Researcher: Which surface of the target does this minibinder cover?

Modeller: It covers a largely hydrophobic patch of beta strands and adjoining loops on a DUF3427 domain-containing protein from Micrococcaceae. All the structures and binding effects we discuss are computed, not measured.

Researcher: The target sequence is: MVNGVVPFDPTNTTALLVTLEKSEKHFSPATMYKDYAISTDEFAWDSQSATTPESPTGQLFQHHEERGRRIVLFARQHRENALGPEPYMCLGTVKYISHEGSKPMHIRWSLDRPMPASMFQIAKIAS

The starting binder, with 65 residues, is: MEEKIVMPVLVDNIRFEIVKDPDGTYKLKSGDNTVYVVKSDKNKTEEEVAAAALYFILKELLEEE

The predicted pose of the binder on its target:
């Protein structure tokens, strides 16, 4: 629901809607670092918990480029603030690099356009 | 009744809003201007409608080449 993988088949596009901080969920080490920026042009992202590499969705992620499927990343820090829903920032199209694991898949995406520095500071893991 | 903001979005520091009117029509707005009207579809969630509207924002950016 909140972690949206939203297909839009008429334009052969899938939107990834990411909320970086999960304010309503129990906080744990595994969920703390599940979606984050590796660099300004590389993003680590976990699929929905039912997705396997062999599933239709998992196969689509791995092979989206050769199938002509656009994947577009939208990210925000929080779901909402005192003023209402927090805006998603459009980070543009991404391309699959690799994955590890299953249920969920831990996917690395390459951004076609570097994310703005302000979003990178929000999305990176503090070192 | 008043329109409801479903999803605000930032593209290159420009704020767009996907709003739902009382009559069920979805609009993509930039300030006071309606940029695109998203047709309502009983079989789609609000997120699916929002994704369609966001694609038009991305398409505009890509067509600038």
């Amino acid at each position: 629901m909140v972690n949206g993988v939203v297909p839009f088949d008429p334009t052969n596009t899938t939107a990834l809607l990411v909320t970086l901080e999960k304010s309503e969920k129990h906080f744990s080490p595994a969920t703390m670092y599940k979606d984050y920026a590796i660099s300004t042009d590389e993003f680590a992202w976990d699929s929905q918990s039912a997705t396997t590499p062999e599933s239709p969705t998992g196969q689509l992620f791995q092979h989206h480029e050769e199938r002509g499927r656009r994947i577009v990343l939208f990210a925000r820090q929080h779901r909402e603030n005192a003023l209402g829903p927090e805006p998603y920032m459009c980070l543009g199209t991404v391309k699959y690099i690799s994955h590890e694991g299953s249920k969920p898949m831990h996917i690395r995406w390459s951004l076609d356009r570097p994310m703005p520095a302000s979003m990178f500071q929000i999305a990176k893991i503090a070192s | 009744m008043e329109e409801k903001i479903v999803m605000p979005v930032l593209v290159d520091n420009i704020r767009f809003e996907i709003v739902k009117d009382p009559d069920g029509t979805y609009k993509l707005k930039s300030g006071d201007n309606t940029v695109y009207v998203v047709k309502s579809d009983k079989n789609k969630t609000e997120e699916e409608v929002a994704a369609a509207a966001l694609y038009f924002i991305l398409k505009e950016l890509l067509e600038e080449e």

How do they meet?

Modeller: The binder's first strand pairs with a target strand, with backbone hydrogen bonds from Pro8 to target Tyr88 and from Leu10 to target Tyr88 and Cys90. Binder Asp12 forms a salt bridge with target Arg113, and the binder's helix lies across target Val6, Phe8, Val72 and Phe74.

Researcher: Do glutamate in place of Tyr55 and valine in place of Leu58, both in that helix, cost us any binding?

Modeller: No, predicted binding improves, and this becomes the working design. Tyr55 rests on target Thr11 and hydrogen-bonds to Arg70, whereas Glu55 hydrogen-bonds to Thr11 and also lies against target Phe8. Val58 keeps leucine's contact with target Val72 and adds Arg70 and Phe74. Smaller side chains may let the helix settle closer, though neither mutation can be credited alone.

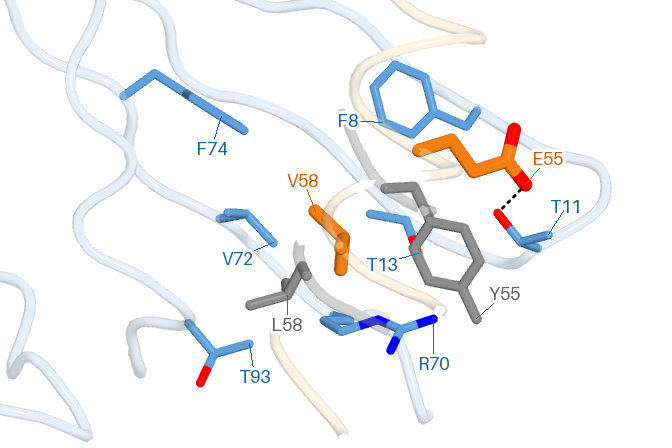
Glutamate in place of Tyr55 and valine in place of Leu58, old side chains gray and new orange, with target residues including Phe8, Thr11, Arg70 and Val72 in blue. In every panel, a dashed line is a polar contact in that particular model; some don't hold up in repeat predictions, and the text doesn't count them.

Researcher: With tryptophan in place of Met7, valine in place of Leu10 and tyrosine in place of Ala51, how does the binder compare?

Modeller: It is predicted to bind far worse and is dropped. In the working design, Met7 touches target Tyr88, Leu10 touches Pro87 and Met89, and Ala51 faces Val6 and Phe8. The aromatic replacements might crowd the interface, but there is no reliable bound structure to show it.

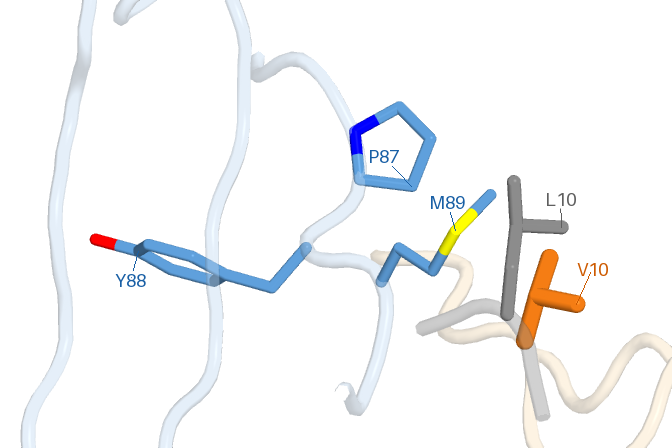
Valine in place of Leu10, beside target Pro87, Tyr88 and Met89.

Researcher: Can a candidate with isoleucine in place of Leu10 and aspartate in place of Glu47 out-bind the working design?

Modeller: No, it ties in the predictions and is not kept. Ile10 retains the strand pairing but loses target Met89. In the helix, Asp47 stays on target Met1 and trades Leu17 for Val2, hydrogen-bonding to its backbone. These changes may offset each other.

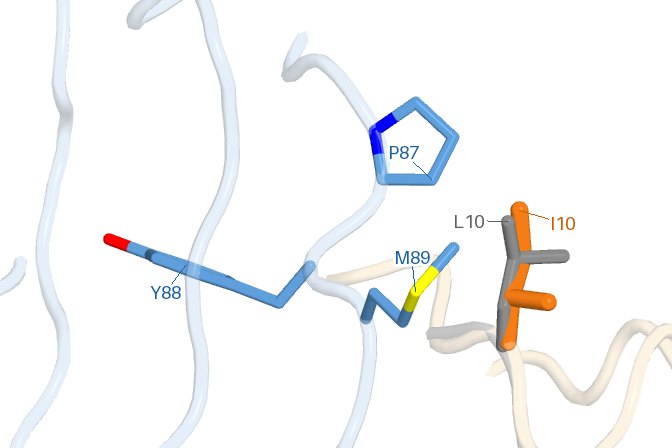
Isoleucine in place of Leu10, near target Pro87, Tyr88 and Met89.

Researcher: Does valine in place of Leu10 cost anything by itself?

Modeller: No, modelled binding holds, though we keep leucine. The shorter valine leaves target Pro87 and Met89 but preserves the backbone hydrogen bonds, which seem to matter more. That points to Trp7, Tyr51 or the combination as the cause of the earlier large loss.

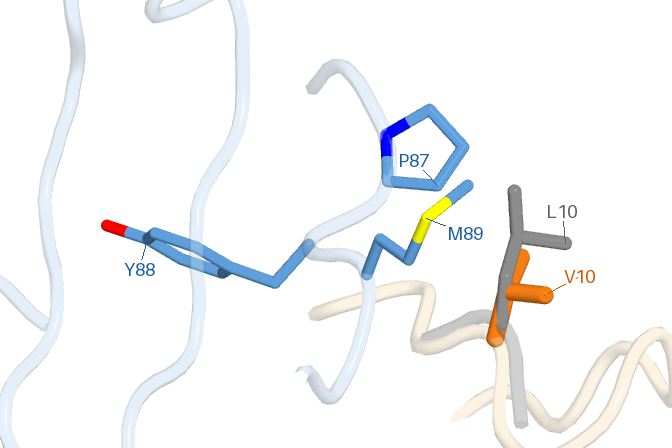
Valine in place of Leu10, with target Pro87, Tyr88 and Met89.

Researcher: With tyrosine in place of Pro8, isoleucine in place of Glu47 and asparagine in place of Glu63, how does binding compare?

Modeller: It is predicted to be worse, so the working design stands. The mutations remove a proline nestled against target Pro85, Glu86 and Pro87, a glutamate touching Met1 and Leu17, and a salt bridge to Arg70. The candidate's placement is too uncertain to say which matters.

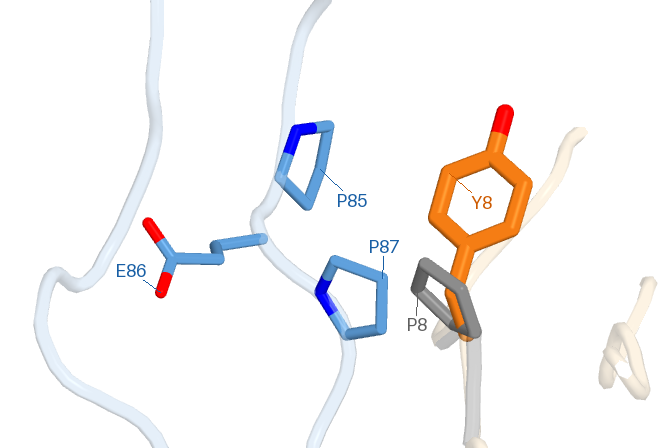
Tyrosine in place of Pro8, beside target Pro85, Glu86 and Pro87.

Researcher: Can a candidate with glutamate in place of Ala51 and asparagine in place of Glu64 out-bind the working design?

Modeller: Yes, it is predicted to, and both carry forward. Glu51 keeps alanine's contact with target Val6 but loses Phe8, while position 64 has no steady partner before or after. Binder Leu62 takes over from Val58 against target Arg70. These contacts do not clearly explain the gain.

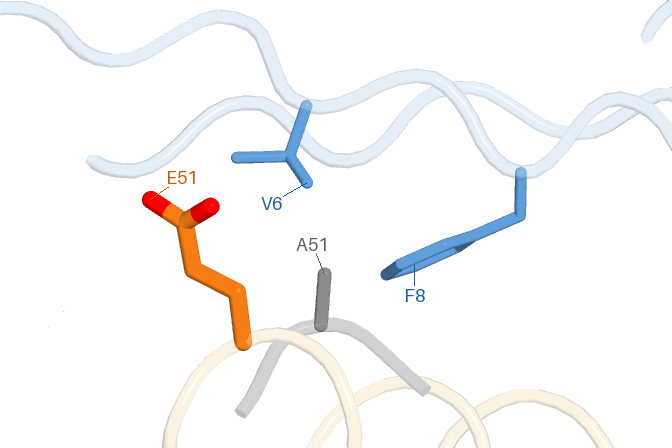
Glutamate in place of Ala51, near target Val6 and Phe8.

Researcher: Do isoleucine in place of Val6, alanine in place of Arg15 and leucine in place of Glu55 cost the binder anything?

Modeller: Yes, a great deal of predicted binding, so we discard them. Binder Val6 and Arg15 only graze target Pro85 and Pro87, respectively, and Glu55 lies on target Phe8. Leucine cannot make glutamate's side-chain hydrogen bonds, but without a dependable model of this complex the cause stays open.

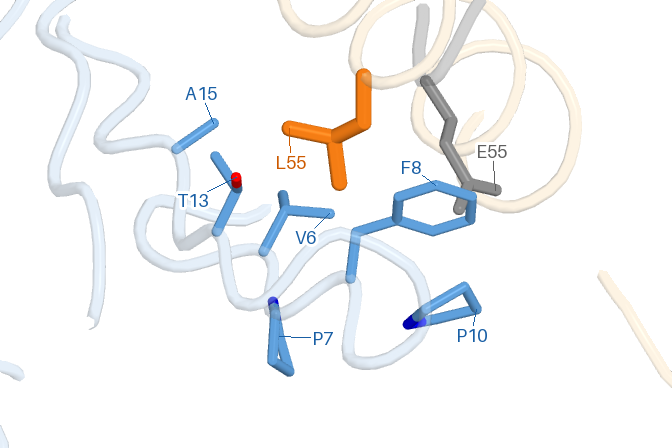
Leucine in place of Glu55, with target residues including Phe8, Pro10 and Thr13.

Researcher: With glutamine in place of Glu65, at the binder's C-terminus, how does binding compare?

Modeller: It is computed to be far better, giving a new working design. Glu65 has no stable partner, and Gln65 just brushes target Thr93, which hardly explains so large a gain. Removing a negative charge beside the terminal carboxylate may make it easier for this end to approach the target.

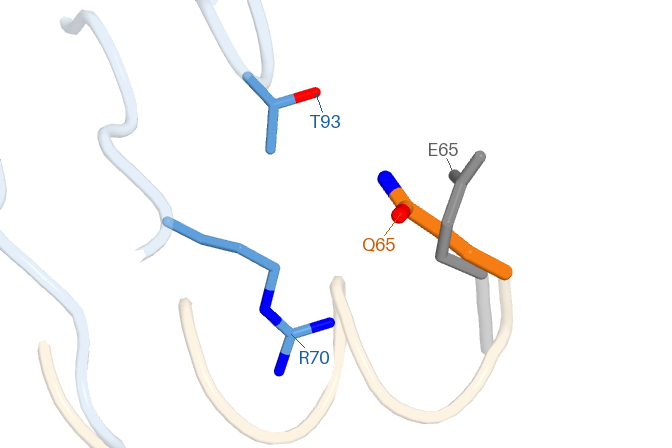
Glutamine in place of Glu65, near target Arg70 and Thr93.

Researcher: Can a binder with aspartate in place of Glu3, asparagine in place of Thr25 and proline in place of Lys42 out-bind that?

Modeller: Yes, by prediction, and all three stay. None of these positions holds a target contact, before or after. Elsewhere, binder Leu10 gains target Met89, and binder Val58 and Leu61 gain target Val72. The effect is presumably indirect, perhaps through proline stiffening its loop, but the contributions cannot be separated.

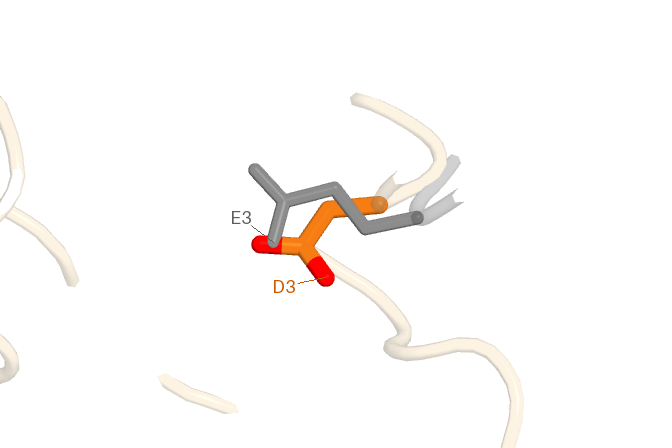
Aspartate in place of Glu3, with no target residue close enough to draw.

Researcher: Do methionine in place of Pro8 and leucine in place of Lys59 cost us anything?

Modeller: Yes, predicted binding falls, and neither is kept. Met8 retains target Pro87 and the backbone bond to Tyr88 but loses Pro85 and Glu86. Leu59 gives up lysine's contact with target Thr11 and only skims Arg70. Proline's compact ring may fit the target loop better, though either mutation could be responsible.

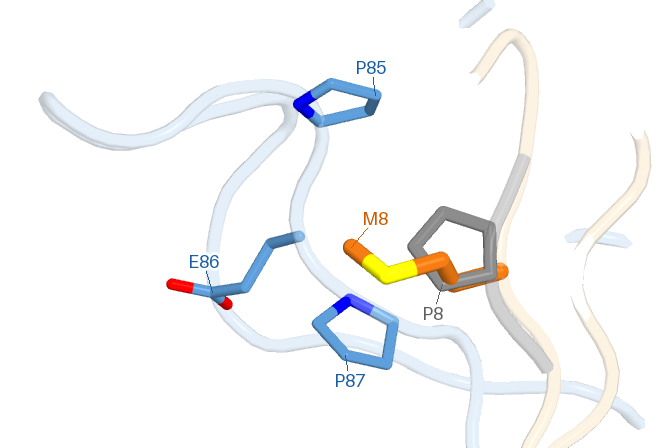
Methionine in place of Pro8, beside target Pro85, Glu86 and Pro87.

Researcher: With aspartate in place of Glu47 alone, how does the binder compare?

Modeller: Its modelled binding is worse, so glutamate stays. In this working design Glu47 forms a salt bridge with target Arg79, while Asp47 finds no lasting partner, probably because it is one carbon shorter. The same mutation is part of an earlier tie, where Glu47 has no such bridge to lose.

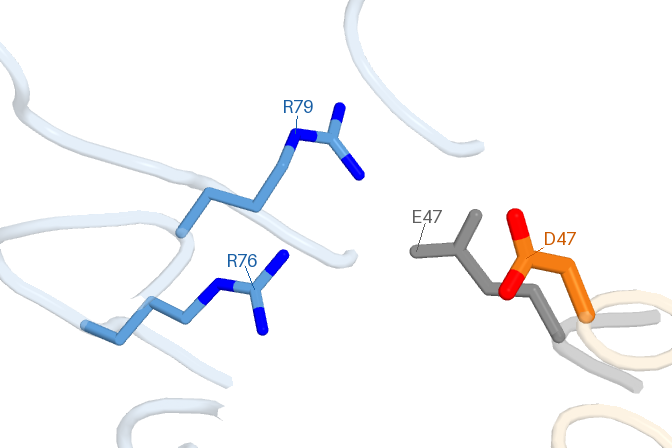
Aspartate in place of Glu47, near target Arg76 and Arg79.

Researcher: Can a candidate with lysine in place of Glu51 out-bind the working design?

Modeller: No, it is predicted to fall far short and is rejected. Lysine still touches target Val6, but binder Glu47 loses its bridge to target Arg79, and Glu55 loses its packing and hydrogen bond with target Thr11. Reversing the charge may shift the helix, so the damage appears a turn away on either side.

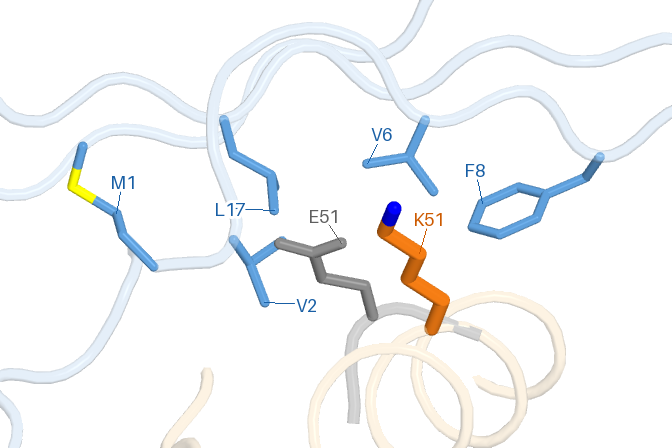
Lysine in place of Glu51, with target residues including Val6, Phe8 and Leu17.

Researcher: Is there a cost to valine in place of Pro8, alanine in place of Glu51 and isoleucine in place of Ala52?

Modeller: Yes, a large predicted loss, so none is adopted. Val8 keeps the backbone bond but loses target Pro85 and Glu86. Ala51 only grazes target Val6 and Phe8, and Ile52 lacks alanine's faint contact with Phe8. Both strand and helix seem to loosen, with no single mutation to blame.

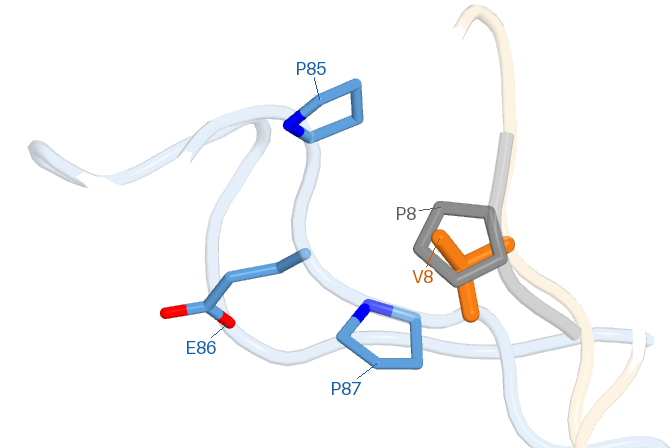
Valine in place of Pro8, beside target Pro85, Glu86 and Pro87.

Researcher: With alanine in place of the binder's Val6, how does binding compare?

Modeller: It is predicted to be far worse, and valine stays. Either residue scarcely reaches target Pro85, yet with alanine the binder's helix loses contacts with target Arg79, Thr11 and Val72. Valine favors strands and may support the binder's own fold, holding strand and helix in position.

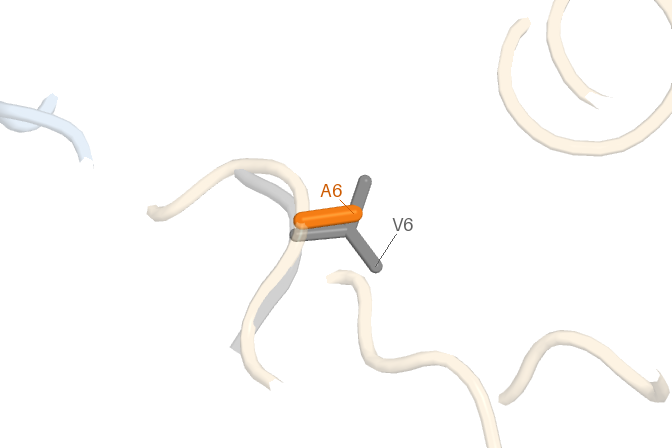
Alanine in place of binder Val6, with no target residue near enough to show.

Researcher: Can a candidate with leucine in place of Val49, isoleucine in place of Glu60 and valine in place of Leu61 out-bind the working design?

Modeller: Yes, it is expected to, and it takes over. Positions 49 and 60 still make no steady target contact, while position 61 moves from target Val72 to Cys90. Binder Leu62 gains Val72 and Ile57 reaches target Phe74. This hydrophobic repacking, a joint result, apparently outweighs losing the bridge to target Arg79.

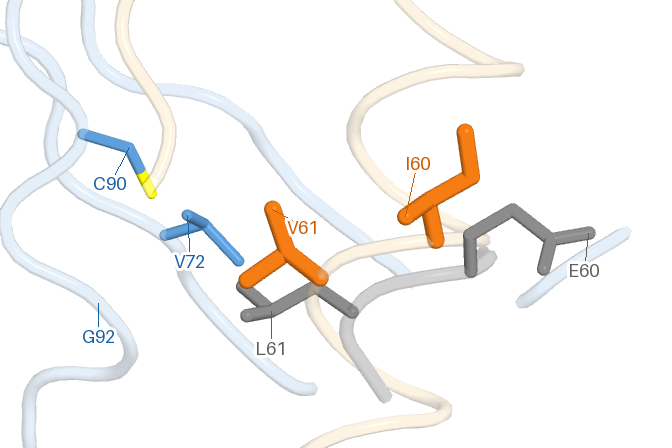
Valine in place of Leu61 and isoleucine in place of Glu60, near target Val72, Cys90 and Gly92.

Researcher: Do isoleucine in place of Leu10, tyrosine in place of Phe16 and lysine in place of Pro42 cost anything?

Modeller: No, computed binding holds, but they are not carried forward. Like leucine, Ile10 touches target Pro87 and maintains the strand pairing. Positions 16 and 42 remain without steady target partners, which fits a tie.

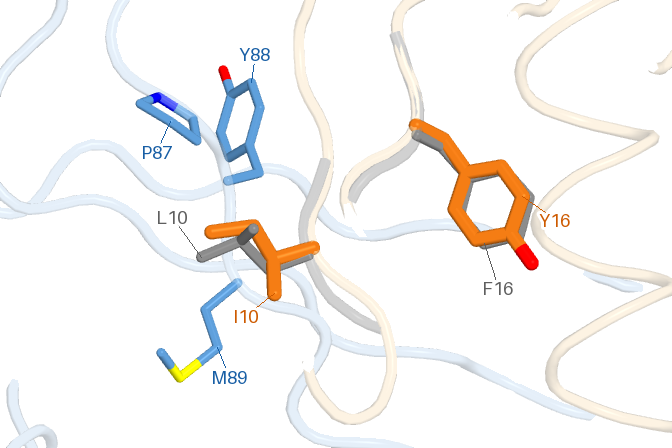
Isoleucine in place of Leu10 and tyrosine in place of Phe16, with target Pro87, Tyr88 and Met89.

Researcher: With isoleucine in place of Val9, lysine in place of Val35 and glutamine in place of Asn64, how does the binder compare?

Modeller: It is predicted to bind comparably, leaving the working design unchanged. Ile9 meets target Phe74 as valine does, so its extra carbon seems to add little. The other two positions do not engage the target in either form.

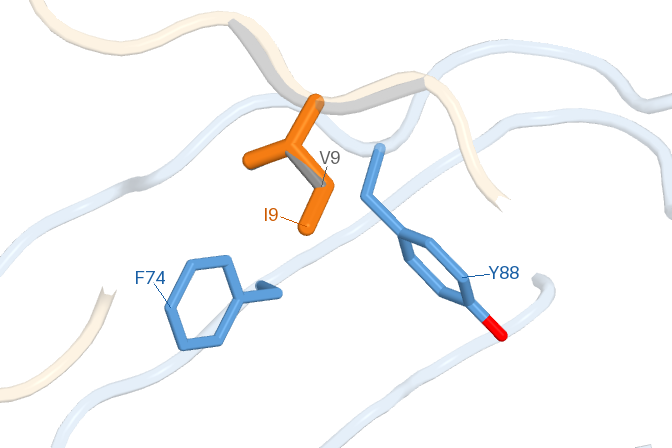
Isoleucine in place of Val9, beside target Phe74 and Tyr88.

Researcher: Which design is best overall?

Modeller: The one that adds Leu49, Ile60 and Val61, which has a confidently modelled interface and far better predicted binding than the start: MEDKIVMPVLVDNIRFEIVKDPDGNYKLKSGDNTVYVVKSDPNKTEEELAEAALEFIVKIVLENQ

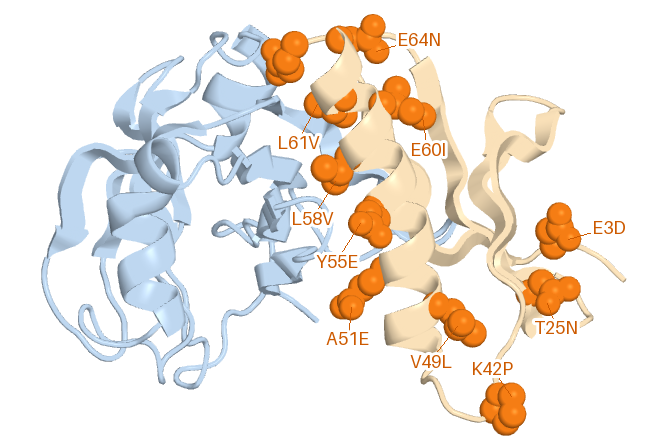
The final complex, target pale blue and binder pale orange, with side chains that differ from the start as orange spheres.

Researcher: What does this target want from a binder?

Modeller: The predictions favor a strand paired with target Tyr88 and Cys90, carrying proline at position 8 and branched aliphatic residues at 9 and 10. Flanking it, binder Met7 rests on target Tyr88 and Asp12 pairs with target Arg113.

In the binder's helix, they favor aliphatic residues at 54, 57, 58, 61 and 62, covering target Phe8, Leu17, Val72, Phe74 and Cys90. Glutamates suit positions 47, 51 and 55, by target Met1, Val6 and Thr11, and neutral glutamine suits 65.

They argue against lysine at binder position 51, alanine at 6, and shortening Glu47 where it reaches target Arg79. Replacing Pro8 also looks risky, although that evidence comes only from combined mutations.